Side-chain recognition between a nanobody and a staphylococcal heavy-metal-associated domain

A glutamate lay in the middle of the modelled binding site, a negative charge flanked by leucine and tyrosine on its own helix and by isoleucine and phenylalanine on a neighbouring strand. It belonged to the target, a heavy-metal-associated domain-containing protein from Staphylococcus. The binder was a nanobody that approached this surface mainly through its third complementarity-determining region, CDR3.

Target sequence: METKVIFVAGLNTAKQAEALTKDLLNIIGVHQVHVDSHNSSIQVTFTTPANLNNIEKEIYDRGYTIIF

Starting nanobody: ELQLVESGGGLVQAGGSLTVSCAASGRTVSDYAMGWSRQAPGKERELVAGINGMDNTYYADSVKGRFTISRDNAKNTLYLQMNSLKPEDTAMYYCAAGDTRWRAPGQEEAYTYWGQGTQVTVSG

Modelled complex:
Amino acid sequence: METKVIFVAGLNTAKQAEALTKDLLNIIGVHQVHVDSHNSSIQVTFTTPANLNNIEKEIYDRGYTIIF
Amino acid sequence: ELQLVESGGGLVQAGGSLTVSCAASGRTVSDYAMGWSRQAPGKERELVAGINGMDNTYYADSVKGRFTISRDNAKNTLYLQMNSLKPEDTAMYYCAAGDTRWRAPGQEEAYTYWGQGTQVTVSG
Repeated sequence: METKVIFVAGLNTAKQAEALTKDLLNIIGVHQVHVDSHNSSIQVTFTTPANLNNIEKEIYDRGYTIIF
Repeated sequence: ELQLVESGGGLVQAGGSLTVSCAASGRTVSDYAMGWSRQAPGKERELVAGINGMDNTYYADSVKGRFTISRDNAKNTLYLQMNSLKPEDTAMYYCAAGDTRWRAPGQEEAYTYWGQGTQVTVSG
């Protein structure tokens, strides 16, 4: 089980945070999501079959720029 | 595990051109944001070019218009073509990779895997 923090650009509102939380929790293997729209950060806890690549793809597809 | 080995460094006269290469093994370069950093003696490491899995590119202002980053997925190799070289381009050049292909290519913090470097020396 891994926990990662991902920093993005364009994440500024609570509505964005709520929508992104919902979308990421739909990924098989994602167990916890905490989105902080003040820090523009996304904390995810996951196991196989989820990995950082497919989680970040979902974030990217929503129009966010992934910094780190 | 991803391993990165740089080559192609050498001595070149000012105004000249040189291509450095980074052979990757263990993993596929298209799965990562890839980049080139350099470090001259007594200076901090500087990210000079990056390319991510979507082919978005970054160039530092000091090299923009002179350097070109590219990758060849079939050879699993990253390149930096350096033109119009100046003595201030003298440095050890390091290949770098981030954790995923989705990362913005210009953020030095995103790069977590590093090669051993290849020396580029530009004489005036």

All structures and shifts in binding described here came from computation, not experiment. Residues were numbered sequentially along each chain, without an antibody numbering scheme. Each variant was built on and compared with the parent, meaning the best design up to that point.

The substitution R103→P replaced a CDR3 arginine that formed a salt bridge with the central glutamate, target E56, and lay against target I66 and F68. The predicted effect was strongly negative, and no reliable bound arrangement emerged. Proline offered neither the charge nor the reach of arginine, and may also have distorted the loop.

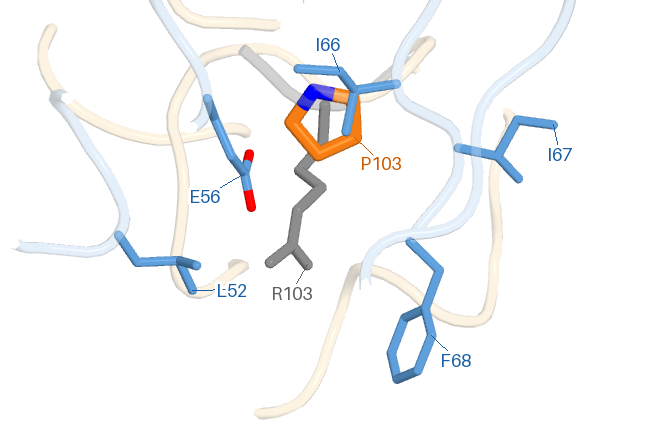
R103→P overlaid on the parent's pose, with the old side chain in gray, the new one in orange and target L52, E56, I66, I67 and F68 in blue. Throughout, dashed lines are the polar contacts of just the one model drawn; the discussion ignores those that don't recur across predictions.

M54→L and T100→S were made together. M54, in CDR2, had rested on target Y60, while T100, in CDR3, had touched target L52, N53 and E56 and hydrogen-bonded to that glutamate. The variant underperformed badly in silico and could not be placed with confidence. This pair alone could not show which substitution was responsible.

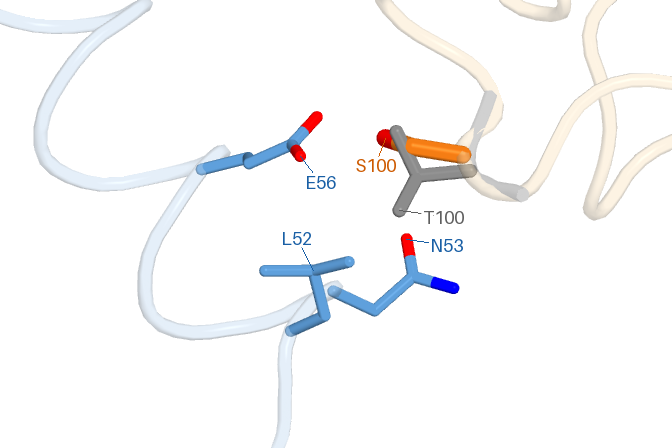
T100→S overlaid on the parent's pose, beside target L52, N53 and E56.

T100→S was then made alone, removing a methyl group from the same helix contact. A large predicted loss followed, again with an uncertain pose. Since serine retained the hydroxyl, the methyl probably contributed packing or helped orient the hydrogen bond in this parent. The cost of M54→L, if any, remained unknown.

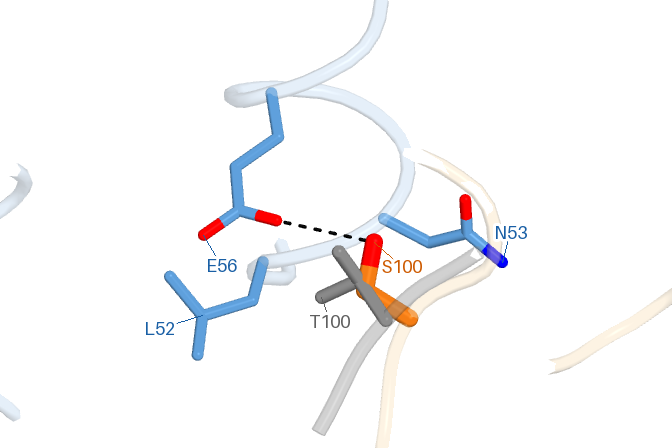
T100→S with target L52, N53 and E56.

Another variant combined T100→S with A104→G, at a CDR3 alanine whose backbone was hydrogen-bonded to that of target I66. It was expected to be a much weaker binder, and its contacts could not be assigned. Glycine may have loosened the loop, but the serine had already produced a large loss by itself.

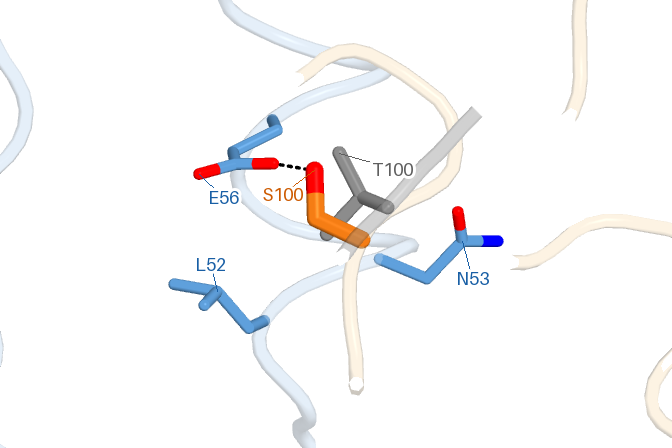
The T100→S substitution of this pair, near target L52, N53 and E56.

R103→G removed the binder side chain that spanned target E56, I66 and F68. The predicted loss was large, with no dependable pose. That flexible glycine and rigid proline both fared so poorly suggested a shared cause, the absence of the arginine's salt bridge and packing.

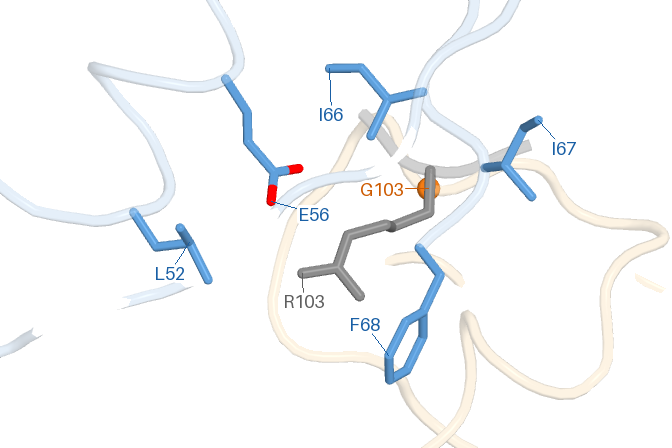
R103→G superimposed on the parent's pose, with target L52, E56, I66, I67 and F68.

D99→E lengthened a CDR3 aspartate that only grazed target L52 and N53. The result was a predicted gain, and this variant became the parent. Binder E99 formed a salt bridge with target K4 and settled against L52. One extra methylene apparently brought the same charge within reach of a partner while adding some nonpolar contact.

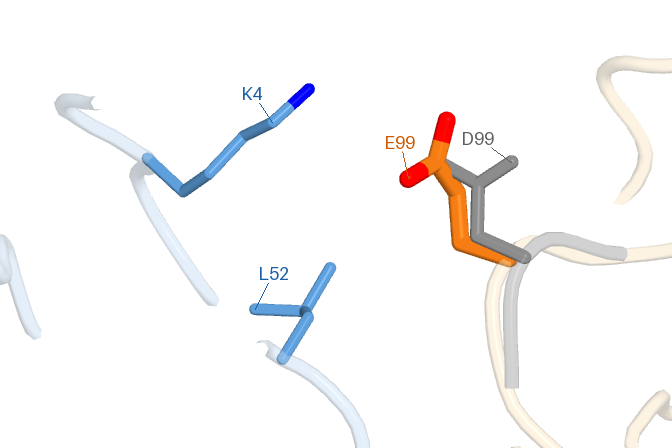
D99→E with target K4 and L52.

T100→K put a long, positive side chain where the binder's threonine had met target L52, N53 and E56. The variant underperformed by a wide margin in silico and had no well-defined placement. Although lysine complemented the glutamate in charge, it was probably too long to reproduce the close hydroxyl contact.

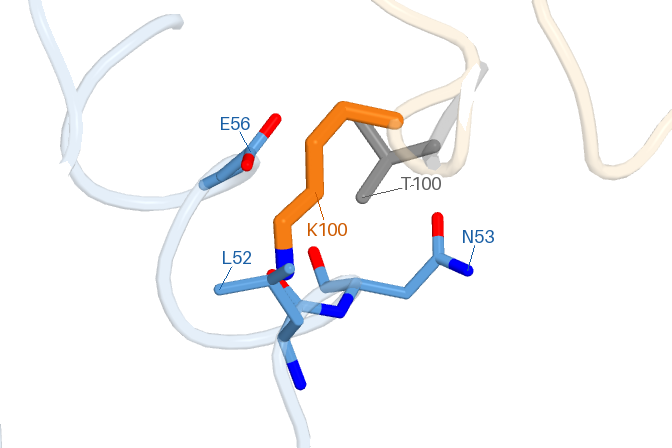
T100→K laid onto the parent's pose, near target L52, N53 and E56.

A104→D added a carboxylate at the binder's backbone link to target I66. The predicted effect was sharply negative. D104 lost the hydrogen bond and scarcely reached I66, and new backbone hydrogen bonds linking binder D31 and R101 to target N53 did not compensate. A charge beside the hydrophobic strand was probably costly to strip of water, discouraging close backbone pairing.

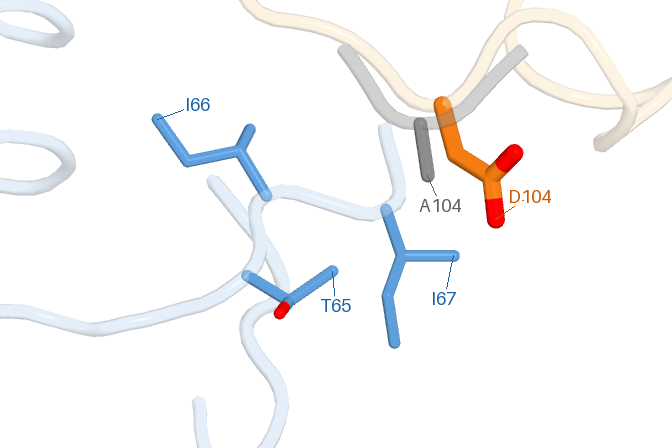
A104→D alongside target T65, I66 and I67.

In CDR1, D31→N neutralized an aspartate that had only marginal contact with target N53. The variant was expected to be a weaker binder. N31 nevertheless gained a backbone hydrogen bond to N53, so the contacts did not explain the result.

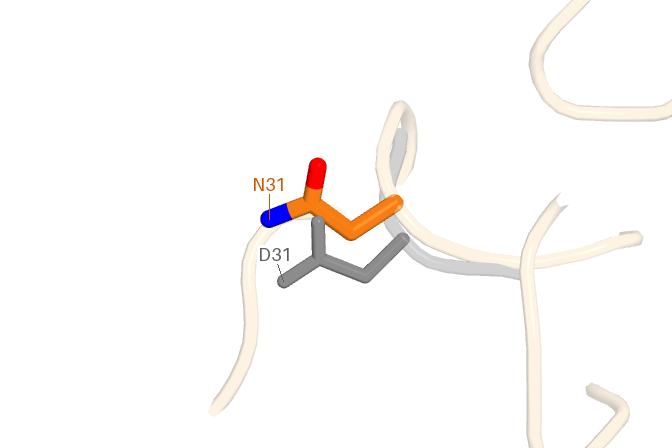
D31→N, with no target residue close enough to be drawn.

Y58→D, at a CDR2 position with no consistent target contact, was paired with T100→S, at the threonine touching target L52, N53 and E56. The predicted effect was roughly neutral, and the parent was retained. S100 kept the hydrogen bond to E56 and the packing against L52 and N53. Binder D31 and R101 gained backbone hydrogen bonds to target N53, and R101 also leaned on it, while binder W102 lost a hydrogen bond to that residue.

Serine could therefore serve at position 100 in some settings. Either the inherited E99 or the new D58 might have made the difference from the earlier serine variants, but no variant separated the two.

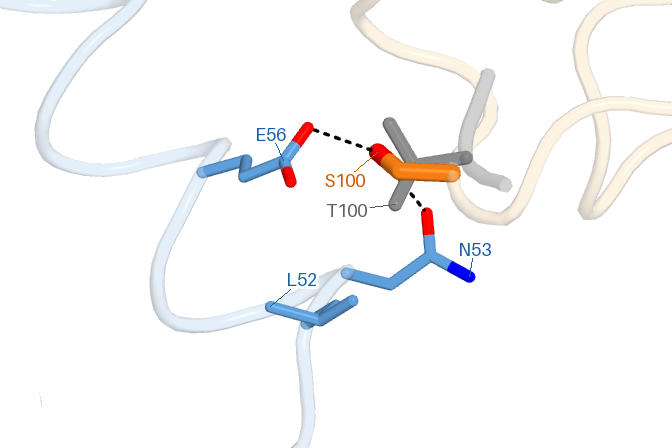
T100→S shown against target L52, N53 and E56.

T100→R exchanged the same helix-facing threonine for arginine. This brought a large predicted loss and left the binding geometry unresolved. As with lysine, attraction to target E56 seemed unable to make up for a side chain too long for the position.

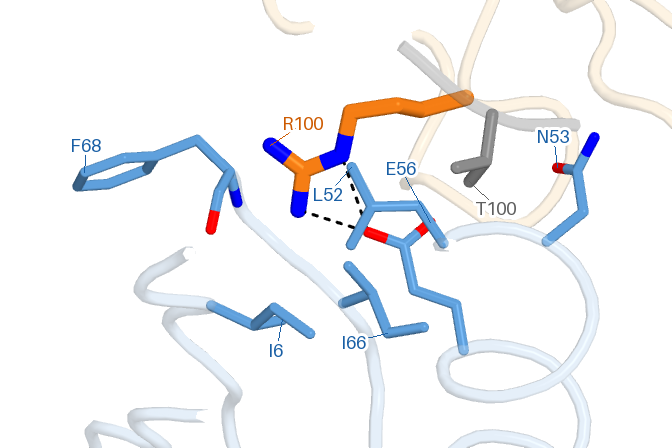
T100→R among target I6, L52, N53, E56, I66 and F68.

R103→W and Q107→M altered two CDR3 residues, the arginine that paired with target E56 and lay over I66 and F68, and a glutamine resting on target I67. A far weaker binder was predicted, with no trustworthy pose. The missing salt bridge was a plausible cause, given the other replacements of R103, although the methionine's share was unknown.

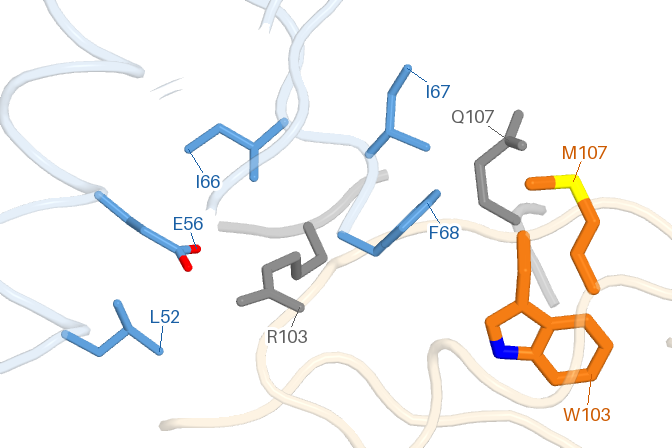
R103→W and Q107→M overlaid on the parent's pose, with target L52, E56, I66, I67 and F68.

T100→Y presented a phenol to target L52, N53 and E56 in place of the binder's small alcohol. The predicted effect was strongly negative, and the complex could not be modelled confidently. Tyrosine carried its hydroxyl at the far end of a bulky ring, probably well beyond the spot where threonine or serine could bond to the glutamate.

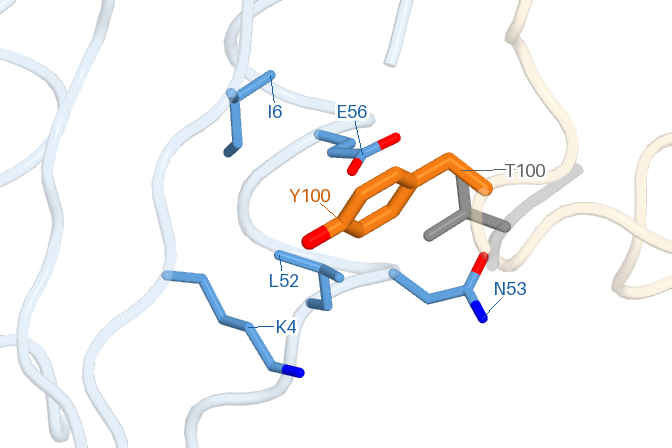
T100→Y superimposed on the parent's pose, with target K4, I6, L52, N53 and E56.

W102→L replaced a CDR3 tryptophan that stretched across target N53, E56, K57 and Y60 and made two hydrogen bonds with N53, one to its backbone. In silico the variant underperformed severely, and no convincing pose was found. Hydrophobicity alone appeared insufficient, since leucine had neither the broad face of the indole nor its hydrogen-bond donor.

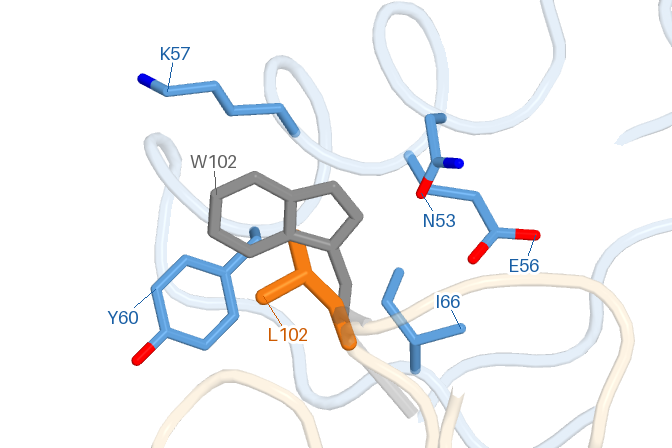
W102→L with target N53, E56, K57, Y60 and I66.

M54→W enlarged the CDR2 residue lying against target Y60. The predicted loss was large, and the nanobody's placement became uncertain. A flexible methionine could presumably mould itself to the tyrosine in a space that a rigid double ring could not fit.

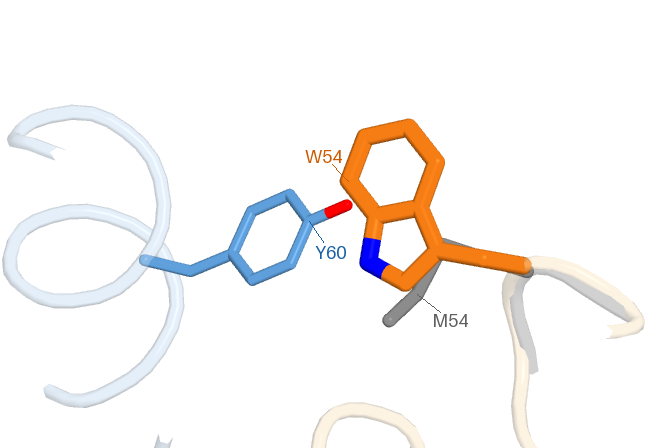
M54→W laid onto the parent's pose, next to target Y60.

R101→N shortened and neutralized a CDR3 residue that merely brushed target N53. The variant was expected to be a much weaker binder and lacked a reliable pose. So slight a contact did not account for this, though the arginine may have supported the loop's shape between T100 and W102.

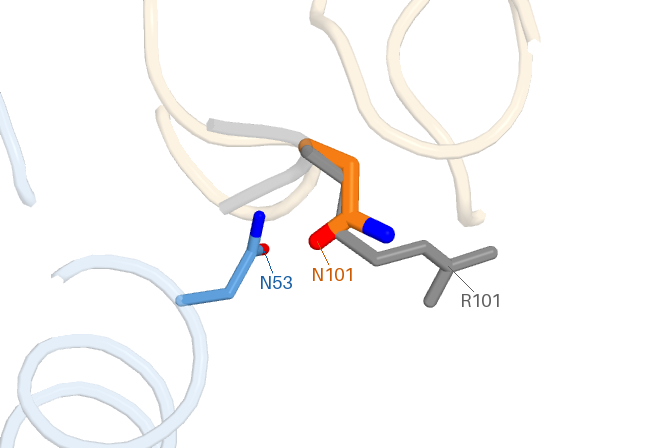
R101→N overlaid on the parent's pose, near target N53.

E99→Y placed an aromatic ring where the binder's glutamate had paired with target K4 and touched L52. The predicted effect was negative. Y99 still lay against L52 but formed no salt bridge, which suggested that the charge pair was part of the glutamate's advantage.

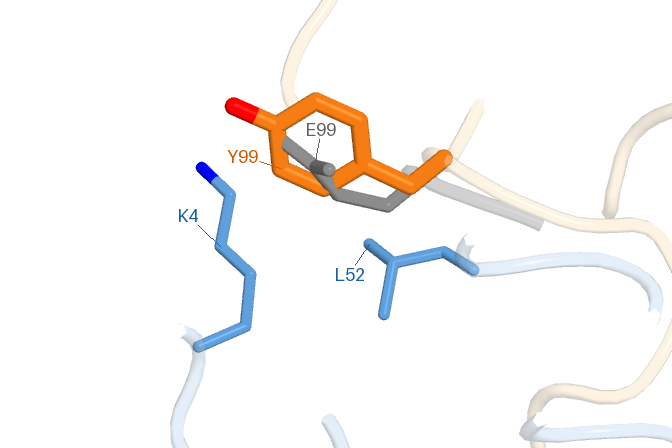
E99→Y with target K4 and L52.

N56→E changed an asparagine in the binder's CDR2 that had no persistent contact with the target. The variant outperformed the parent in silico and replaced it. The new glutamate hydrogen-bonded to target Y60, while binder T100 ceased to pack against target N53. The longer side chain probably allowed a carboxylate to reach the hydroxyl of a tyrosine already touched by binder M54.

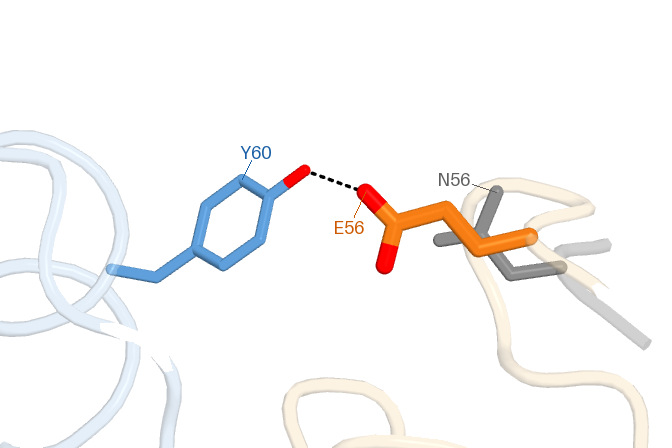
Binder N56→E with target Y60.

Q107→H and E109→Y changed the CDR3 residues resting on target I67 and F68, respectively. Together they gave a predicted gain, and both were kept. H107 and Y109 retained the same partners. Rings may have suited these hydrophobic side chains better than an amide and a carboxylate had, but neither substitution could be credited separately.

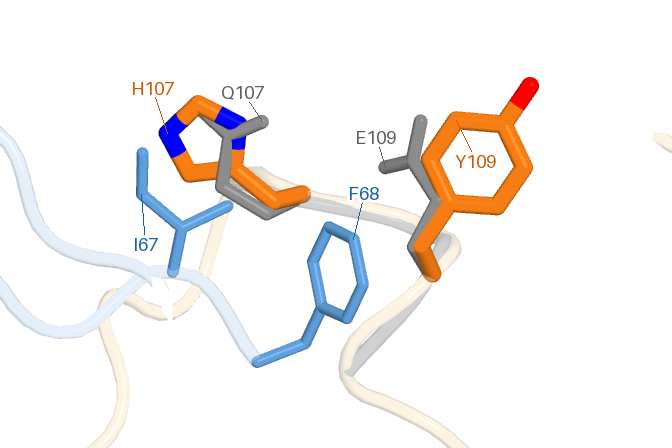
Q107→H and E109→Y with target I67 and F68.

The best design overall thus carried N56→E, D99→E, Q107→H and E109→Y. It was expected to be a far stronger binder than the starting nanobody, and its interface was modelled with confidence.

Final nanobody: ELQLVESGGGLVQAGGSLTVSCAASGRTVSDYAMGWSRQAPGKERELVAGINGMDETYYADSVKGRFTISRDNAKNTLYLQMNSLKPEDTAMYYCAAGETRWRAPGHEYAYTYWGQGTQVTVSG

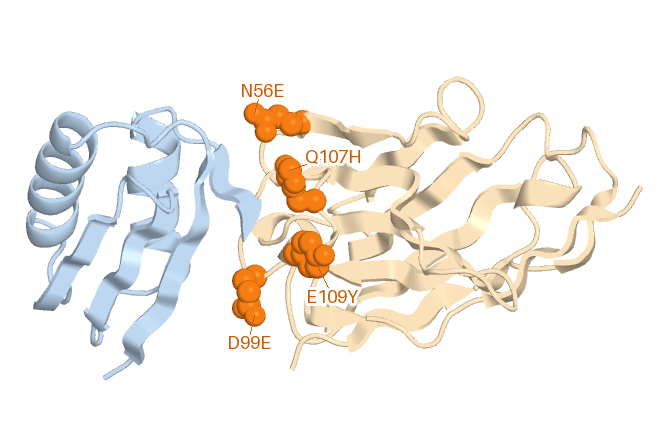
The whole final complex, with the target in pale blue, the binder in pale orange and the side chains that differ from the start as orange spheres.

The predictions favored a CDR3 core arranged around target E56. It called for a small hydroxyl-bearing residue at binder position 100, most dependably threonine, a tryptophan at 102 to cover the helix, and an arginine at 103 to pair with the glutamate while lying across the strand. Alanine at 104 suited backbone pairing with target I66. Binder R101 and D31 were also preferred to asparagine, despite their sparse contacts.

Around that core, the predictions favored glutamate at binder positions 99 and 56, reaching target K4 and Y60, with methionine at 54 against the same tyrosine. Histidine at 107 and tyrosine at 109 were favored as a pair over target I67 and F68. The changes to avoid were long or bulky side chains at binder position 100, tryptophan at 54, a negative charge at 104, and removal of W102 or R103. On this surface, predicted binding was best served by preserving the closely fitted centre and matching charge, reach and shape at the rim.